Substitutions in a nanobody directed at SdhE

The target was the FAD assembly factor SdhE from Betaproteobacteria.

Target sequence: MLSDVDLSRLRWRCRRGFLENDLVLERLLSARGNQFTDDEHTQLKTLLELDDNALWDIIAGRTNEFPADTRPMVQTLRDTLTKH

Starting nanobody, numbered sequentially along the chain: QVQLVESGGGLVQAGGSLRLSCAASGRTISNYAMGWFRQAPGKEREIVGAIRWDGGNPYYADSVRGRVTISRDYAQNTVYLQMNSLKPEDTAVYYCAARRRRYGGDPDDSRLYDYWGQGTQVTVSS

In silico complex, binder last:
């Protein structure tokens, strides 16, 4: 469960100015609120270091080239994209 | 390459309001996230708030949340900090800072800010 400070930092990181990524990230944040494990938080932050095209290729399933330890969060993001 | 000049500081009574300005020159700040930091005597410099290059999802420190608003004017290449309900604890030198657009790092990590102004004094009297 994220602290208020960590959640604010995460929201800062999730608005990127790329519509497709922003929609998936907003859906995830809305569904989770502060309910992220430490592992999920770390994995998401790692993915958020990528530029928008690289992140979108991963989320949309166009590539499986991503840090191996982020795979659970990649799957969560992919599920978020397809479940709506 | 980016020069930042703060203005608008001064003496204000507790409960009052003040608007700080940060004028940027050398480059447009449209690709920069902008932060306001403050440092009181004998204390470490701390974040007040930060605003992204696109204006979205501003970050505010807990100590000022609800009392400050950060905004930017792209045409004037300027960032503002509106402070309301000021307290004596808000007395500090306020610094404007700029960091290049990037998709990582926390908004309050001062090490990520490449350009800093010289600061403007805000003094809140009781």
């Amino acid at each position: 469960m994220l602290s208020d400070v960590d959640l604010s930092r995460l929201r800062w990181r999730c608005r990127r100015g790329f519509l497709e990524n922003d929609l998936v990230l907003e859906r995830l944040l809305s569904a989770r609120g502060n309910q992220f494990t430490d592992d999920e938080h770390t994995q998401l932050k790692t993915l958020l270091e990528l530029d928008d095209n690289a992140l979108w290729d991963i989320i949309a399933g166009r590539t499986n080239e991503f840090p191996a330890d982020t795979r659970p969060m990649v799957q969560t993001l992919r599920d978020t994209l397809t479940k709506h | 390459q980016v020069q930042l000049v703060e203005s608008g500081g001064g003496l204000v009574q507790a409960g009052g309001s003040l608007r700080l300005s940060c004028a940027a020159s050398g480059r447009t700040i449209s690709n920069y996230a902008m932060g306001w930091f403050r440092q009181a005597p004998g204390k470490e410099r701390e974040i007040v708030g930060a605003i992204r290059w696109d204006g979205g999802n501003p970050y505010y420190a807990d100590s000022v949340r609800g009392r400050v608003t950060i905004s930017r004017d792209y045409a004037q290449n300027t960032v503002y900090l509106q402070m309301n309900s000021l307290k004596p604890e808000d007395t500090a030198v306020y610094y404007c800072a700029a960091r290049r657009r990037r998709y990582g790092g926390d908004p309050d990590d001062s090490r990520l800010y490449d350009y800093w102004g010289q600061g403007t004094q805000v003094t809140v009297s009781s």

All structures and changes in binding were computed, and none was confirmed by measurement.

The first variant combined G to P at position 105 with D to E at position 108, both in CDR3. The G105 backbone had hydrogen-bonded to target E49, and D108 had formed a salt bridge with target R9. The variant was predicted to engage the target far less strongly than the starting design, which stayed the incumbent. No reliable pose emerged to explain why.

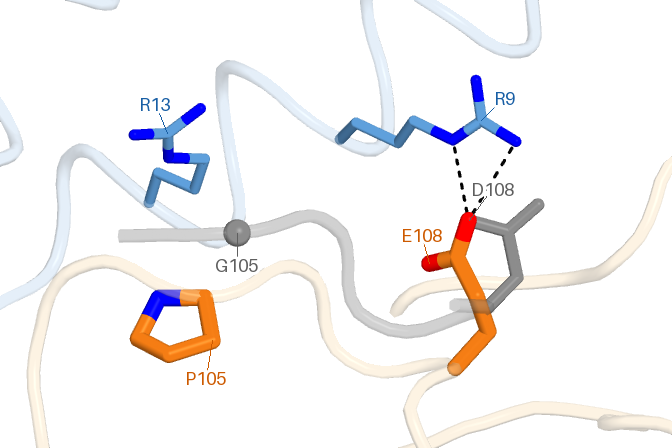
G105P and D108E near target R9 and R13, with old side chains gray, new ones orange and target residues blue. Here and below, any dashes link polar atoms that lie close in one sampled model; the text goes by what most predictions agree on, which may be fewer bonds.

Next, G to P at position 105 was paired with D to G at position 106, whose aspartate had formed salt bridges with target R9 and R13. Predicted affinity fell far below the incumbent's. The complex could not be modelled with confidence, leaving the cause open.

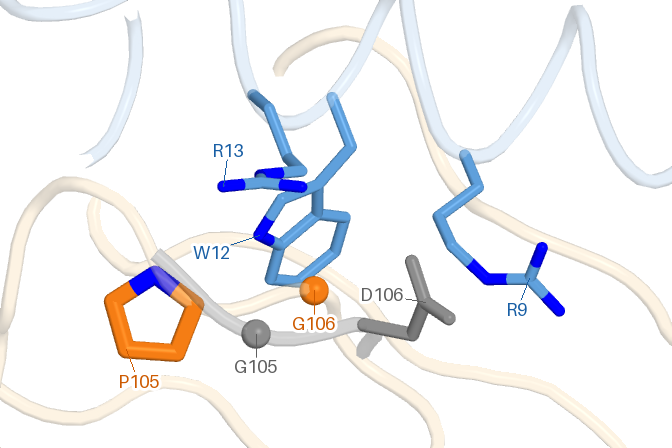
D106G and G105P near target R9, W12 and R13.

D to G at position 106 was then combined with D to E at position 108, altering both aspartates that paired with target R9. This made predicted binding stronger, and the variant became the incumbent. G106 only grazed target W12 and R13, while E108 kept the salt bridge and lay against R9. Binder W53 gained contact with target R16, and binder Y59 a hydrogen bond to R9, although binder N57 lost its contacts and binder Y103 a hydrogen bond. The longer glutamate and flexible glycine may together have let the loop settle better.

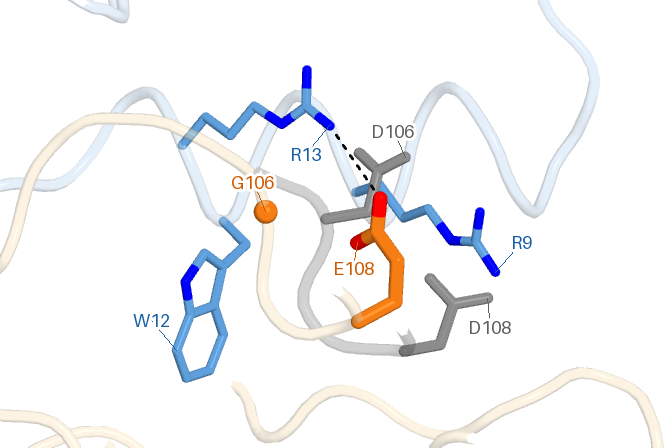
D106G and D108E near target R9, W12 and R13.

The following variant carried I to G at position 51 in CDR2 and R to L at position 99 in CDR3. Both old residues had lightly brushed target W12. The target was predicted to find this a much looser partner than the incumbent. No dependable pose was found; such slight contacts hardly explained the loss, so these residues may have supported the loops themselves.

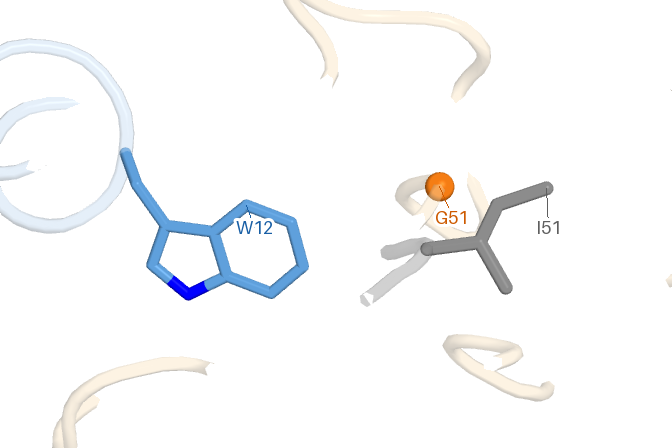
I51G near target W12.

D to L at position 54 in CDR2 came with E to V at position 108. These acids had formed salt bridges with target R15 and R9, respectively. The variant was predicted to bind far less strongly than the incumbent. Its placement was uncertain, but hydrocarbon side chains could not have replaced either charge pair.

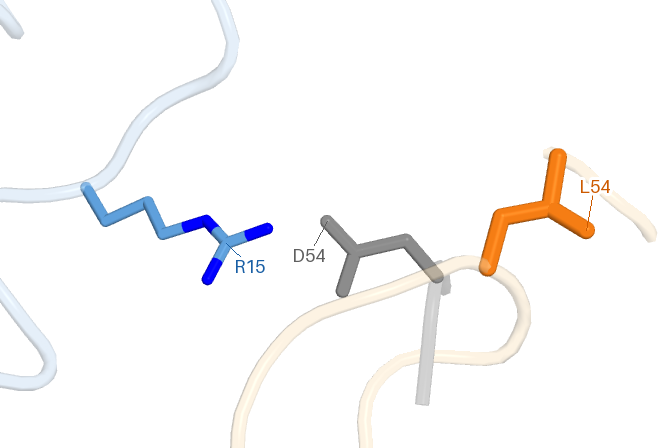
D54L, laid onto the earlier design's pose, near target R15.

R to N at position 99, at the edge of target W12, accompanied E to L at position 108, the partner of target R9. Computed affinity dropped sharply from the incumbent's. No trustworthy pose resulted. Losing the acid beside R9 was a plausible cause, though position 99 could also have contributed.

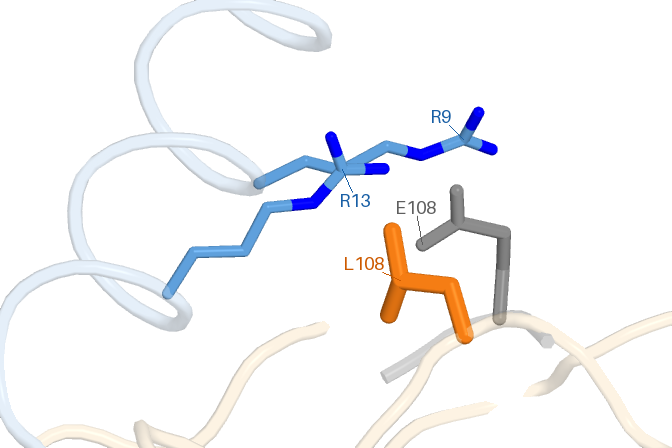
E108L, laid onto the earlier design's pose, near target R9 and R13.

I to L at position 51 was tried with E to W at position 108, again altering a faint contact with target W12 and the salt bridge to target R9. The pair made predicted binding much weaker, with no settled pose. Tryptophan can stack against arginine, but it apparently did not make up for the missing charge.

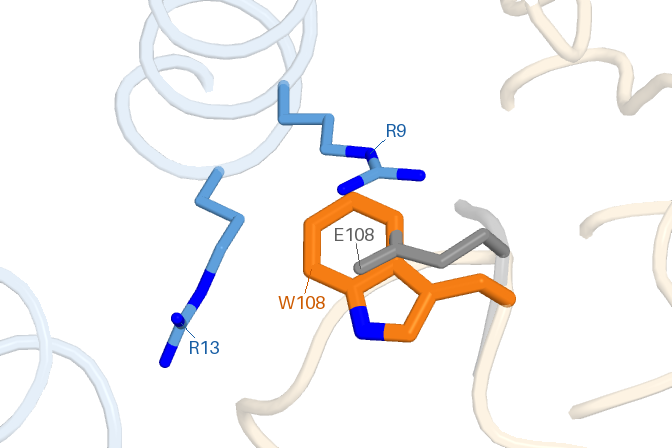
E108W near target R9 and R13.

Y to I at position 103 was combined with P to S at position 107, both in CDR3. Y103 had rested against target R16, E49, L50 and D51, and P107 against target R9 and W12. The target was expected to find this a far looser partner than the incumbent. The model gave no firm placement; removing both rings probably cost contact surface and loop rigidity.

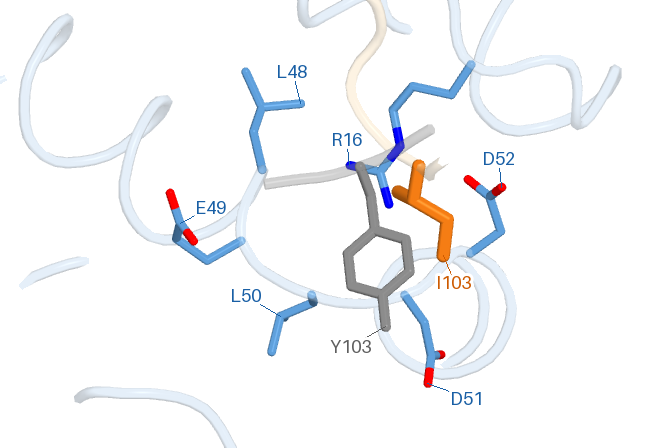
Y103I, laid onto the earlier design's pose, near target R16 and L48 through D52.

W to E at position 53 in CDR2 was paired with G to P at position 105. W53 had leaned on target R16, and G105 had only skimmed target R13 and E49. The variant was predicted to engage the target more strongly than the incumbent and replaced it. P105 sat against E49, while E53 made no lasting contact. Binder N57 regained its hydrogen bond to the target R11 backbone, and a close approach between binder R52 and the like-charged target R15 disappeared.

E53 may have suited the arginine-rich surface from a distance, and proline may have stiffened CDR3, but neither substitution was isolated. Proline had featured in two earlier losses, so its effect seemed to depend on the surrounding sequence.

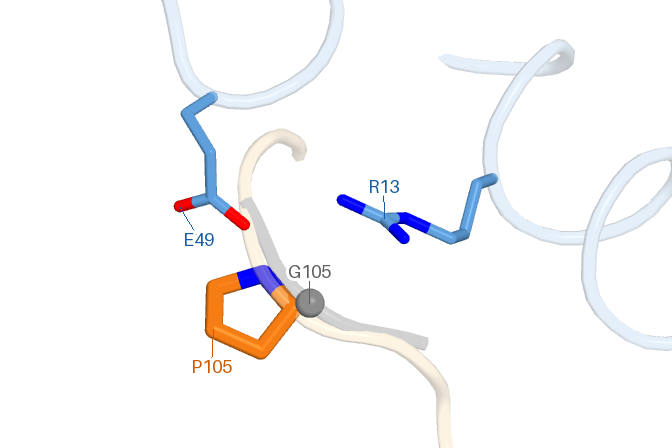
G105P near target R13 and E49.

Y to G at position 103 came next, with P to K at position 105. Y103 now covered target E49, L50 and D51, and P105 adjoined E49. Predicted affinity was greatly diminished versus the incumbent. No credible pose appeared, and any attraction between lysine and E49 seemingly failed to offset the lost rings.

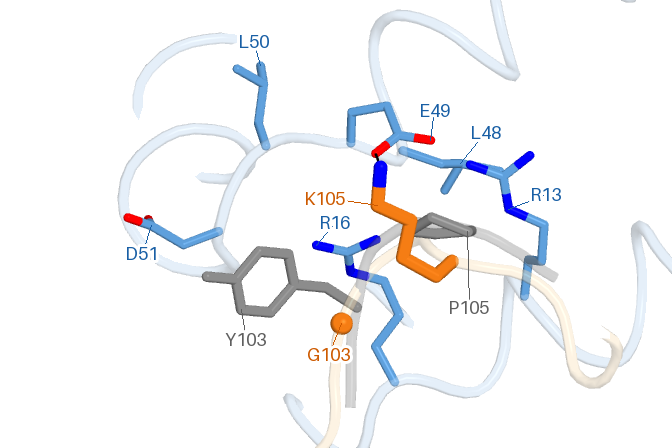
Y103G and P105K near target R13, R16 and L48 through D51.

The same two residues, lying over target E49 to D51, were changed by Y to V at position 103 and P to S at position 105. This made modelled binding much weaker and left the pose unresolved. Valine probably could not span the surface that tyrosine had covered, and serine lacked proline's constraint.

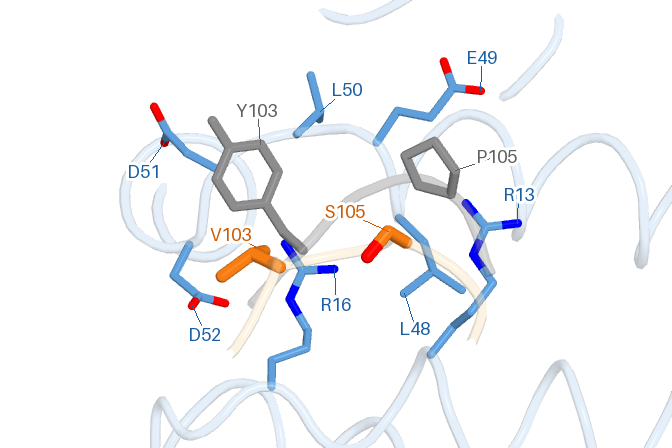
Y103V and P105S near target R13, R16 and L48 through D52.

A to N at position 50 was combined with R to W at position 52, both in CDR2. Both old residues had touched target W12, and R52 had also hydrogen-bonded to the backbone of target W12 and R15. The target was predicted to find this a much looser partner than the incumbent. With no reliable pose, crowding around W12 and loss of the arginine's hydrogen bonds were only possible explanations.

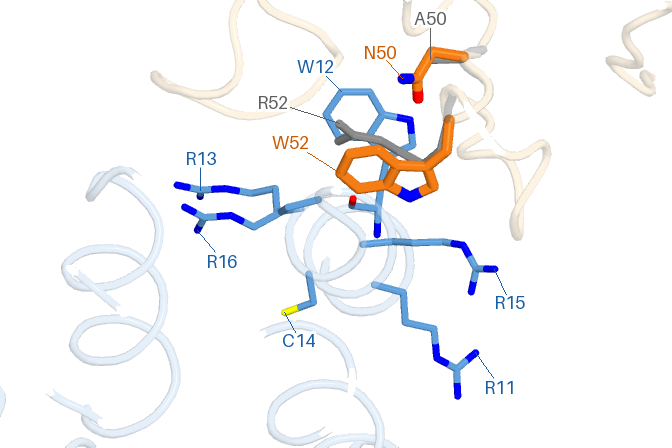
R52W and A50N, laid onto the earlier design's pose, near target R11 through R16.

Y to R at position 59 in CDR2 accompanied Y to N at position 103. Y59 had lain along target helix residues V5, S8, R9 and W12, and Y103 over target E49 to D51. The variant was predicted to engage the target far less strongly than the incumbent. It could not be placed confidently. Two broad aromatic contacts were presumably lost, and R59 may have repelled R9.

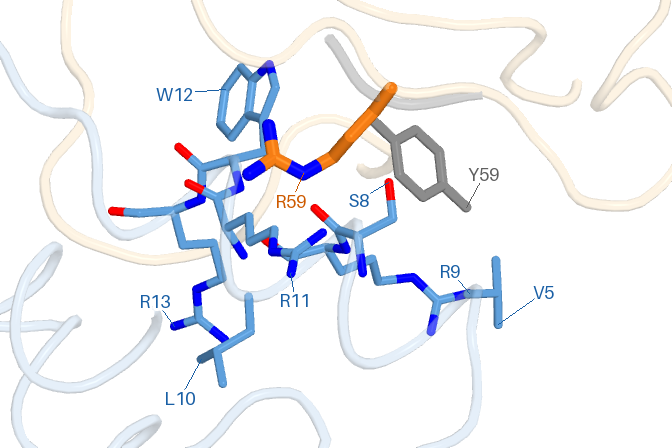
Y59R, laid onto the earlier design's pose, near target V5 and S8 through R13.

N to D at position 57 in CDR2 was tried with Y to L at position 59. N57 had contacted target R11 and R15 and hydrogen-bonded to the R11 backbone, while Y59 had covered the target helix from V5 to W12. Computed affinity fell far below the incumbent's. D57 formed a salt bridge with R15 but lost the hydrogen bond, which a carboxylate cannot donate. L59 kept S8, R9 and W12 but no longer reached V5, and binder R52 again came close to target R15. The new charge pair apparently did not repay these costs.

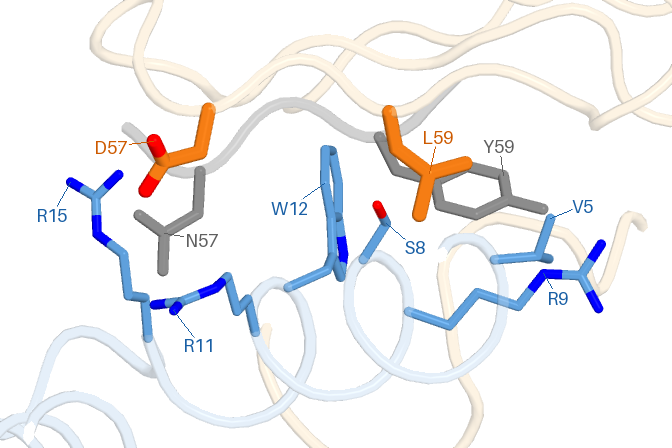
Y59L and N57D near target V5, S8, R9, R11, W12 and R15.

N to P at position 57 was paired with P to G at position 107, altering the hydrogen-bond partner of target R11 and a neighbor of target W12. This made predicted binding much weaker, without a convincing pose. Proline could not donate the hydrogen bond, and glycine may have loosened CDR3.

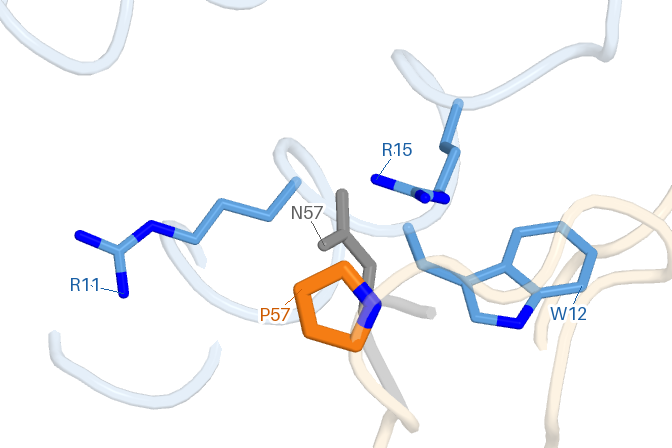
N57P, laid onto the earlier design's pose, near target R11, W12 and R15.

A to V at position 50 came with G to R at position 106. A50 had sat against target W12, and G106 had just grazed target W12 and R13. The target was expected to find this a far looser partner than the incumbent. The pose was indeterminate, but valine may have crowded W12, and arginine may have repelled R13.

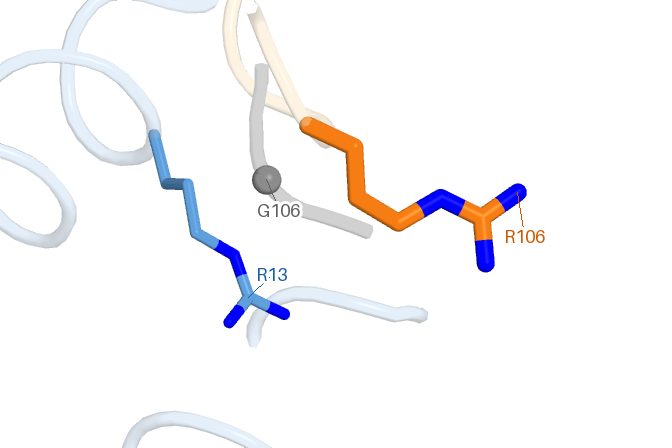
G106R near target R13.

The best design overall carried W to E at position 53, G to P at position 105, D to G at position 106 and D to E at position 108. It was predicted to bind far better than the starting design, with a moderately confident interface.

Final sequence: QVQLVESGGGLVQAGGSLRLSCAASGRTISNYAMGWFRQAPGKEREIVGAIREDGGNPYYADSVRGRVTISRDYAQNTVYLQMNSLKPEDTAVYYCAARRRRYGPGPEDSRLYDYWGQGTQVTVSS

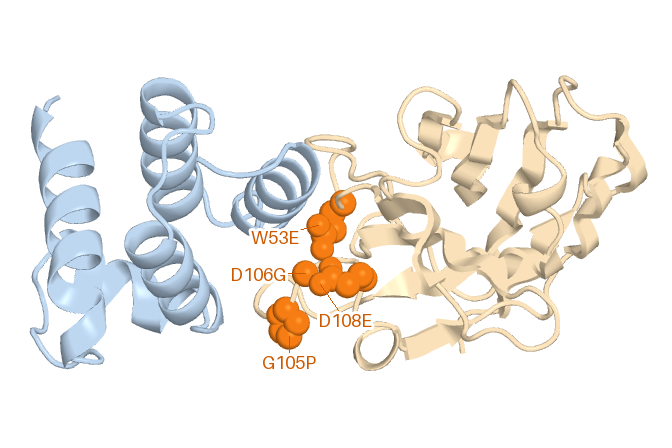
The whole final complex, with the target pale blue, the binder pale orange and side chains that differ from the start as orange spheres.

The predictions favored enclosing target W12 with small binder residues at A33 and A50, together with R52, Y59, R99 and P107. They favored acids at binder positions 54 and 108, facing target R15 and R9, and hydrogen-bond donors at binder R52 and N57, facing the target backbone. Tyrosines suited binder position 59 along the target helix and position 103 over target E49 to D51. Next to that tyrosine, the binder G104 backbone hydrogen-bonded to target R13 and L48, followed by proline at 105 and glycine at 106.

The predictions disfavored uncharged replacements for the acids at 54 and 108, loss of either tyrosine or P107, larger side chains at 50, and arginine at 59 or 106. Because substitutions always came in pairs, these preferences remained inferences for any single position.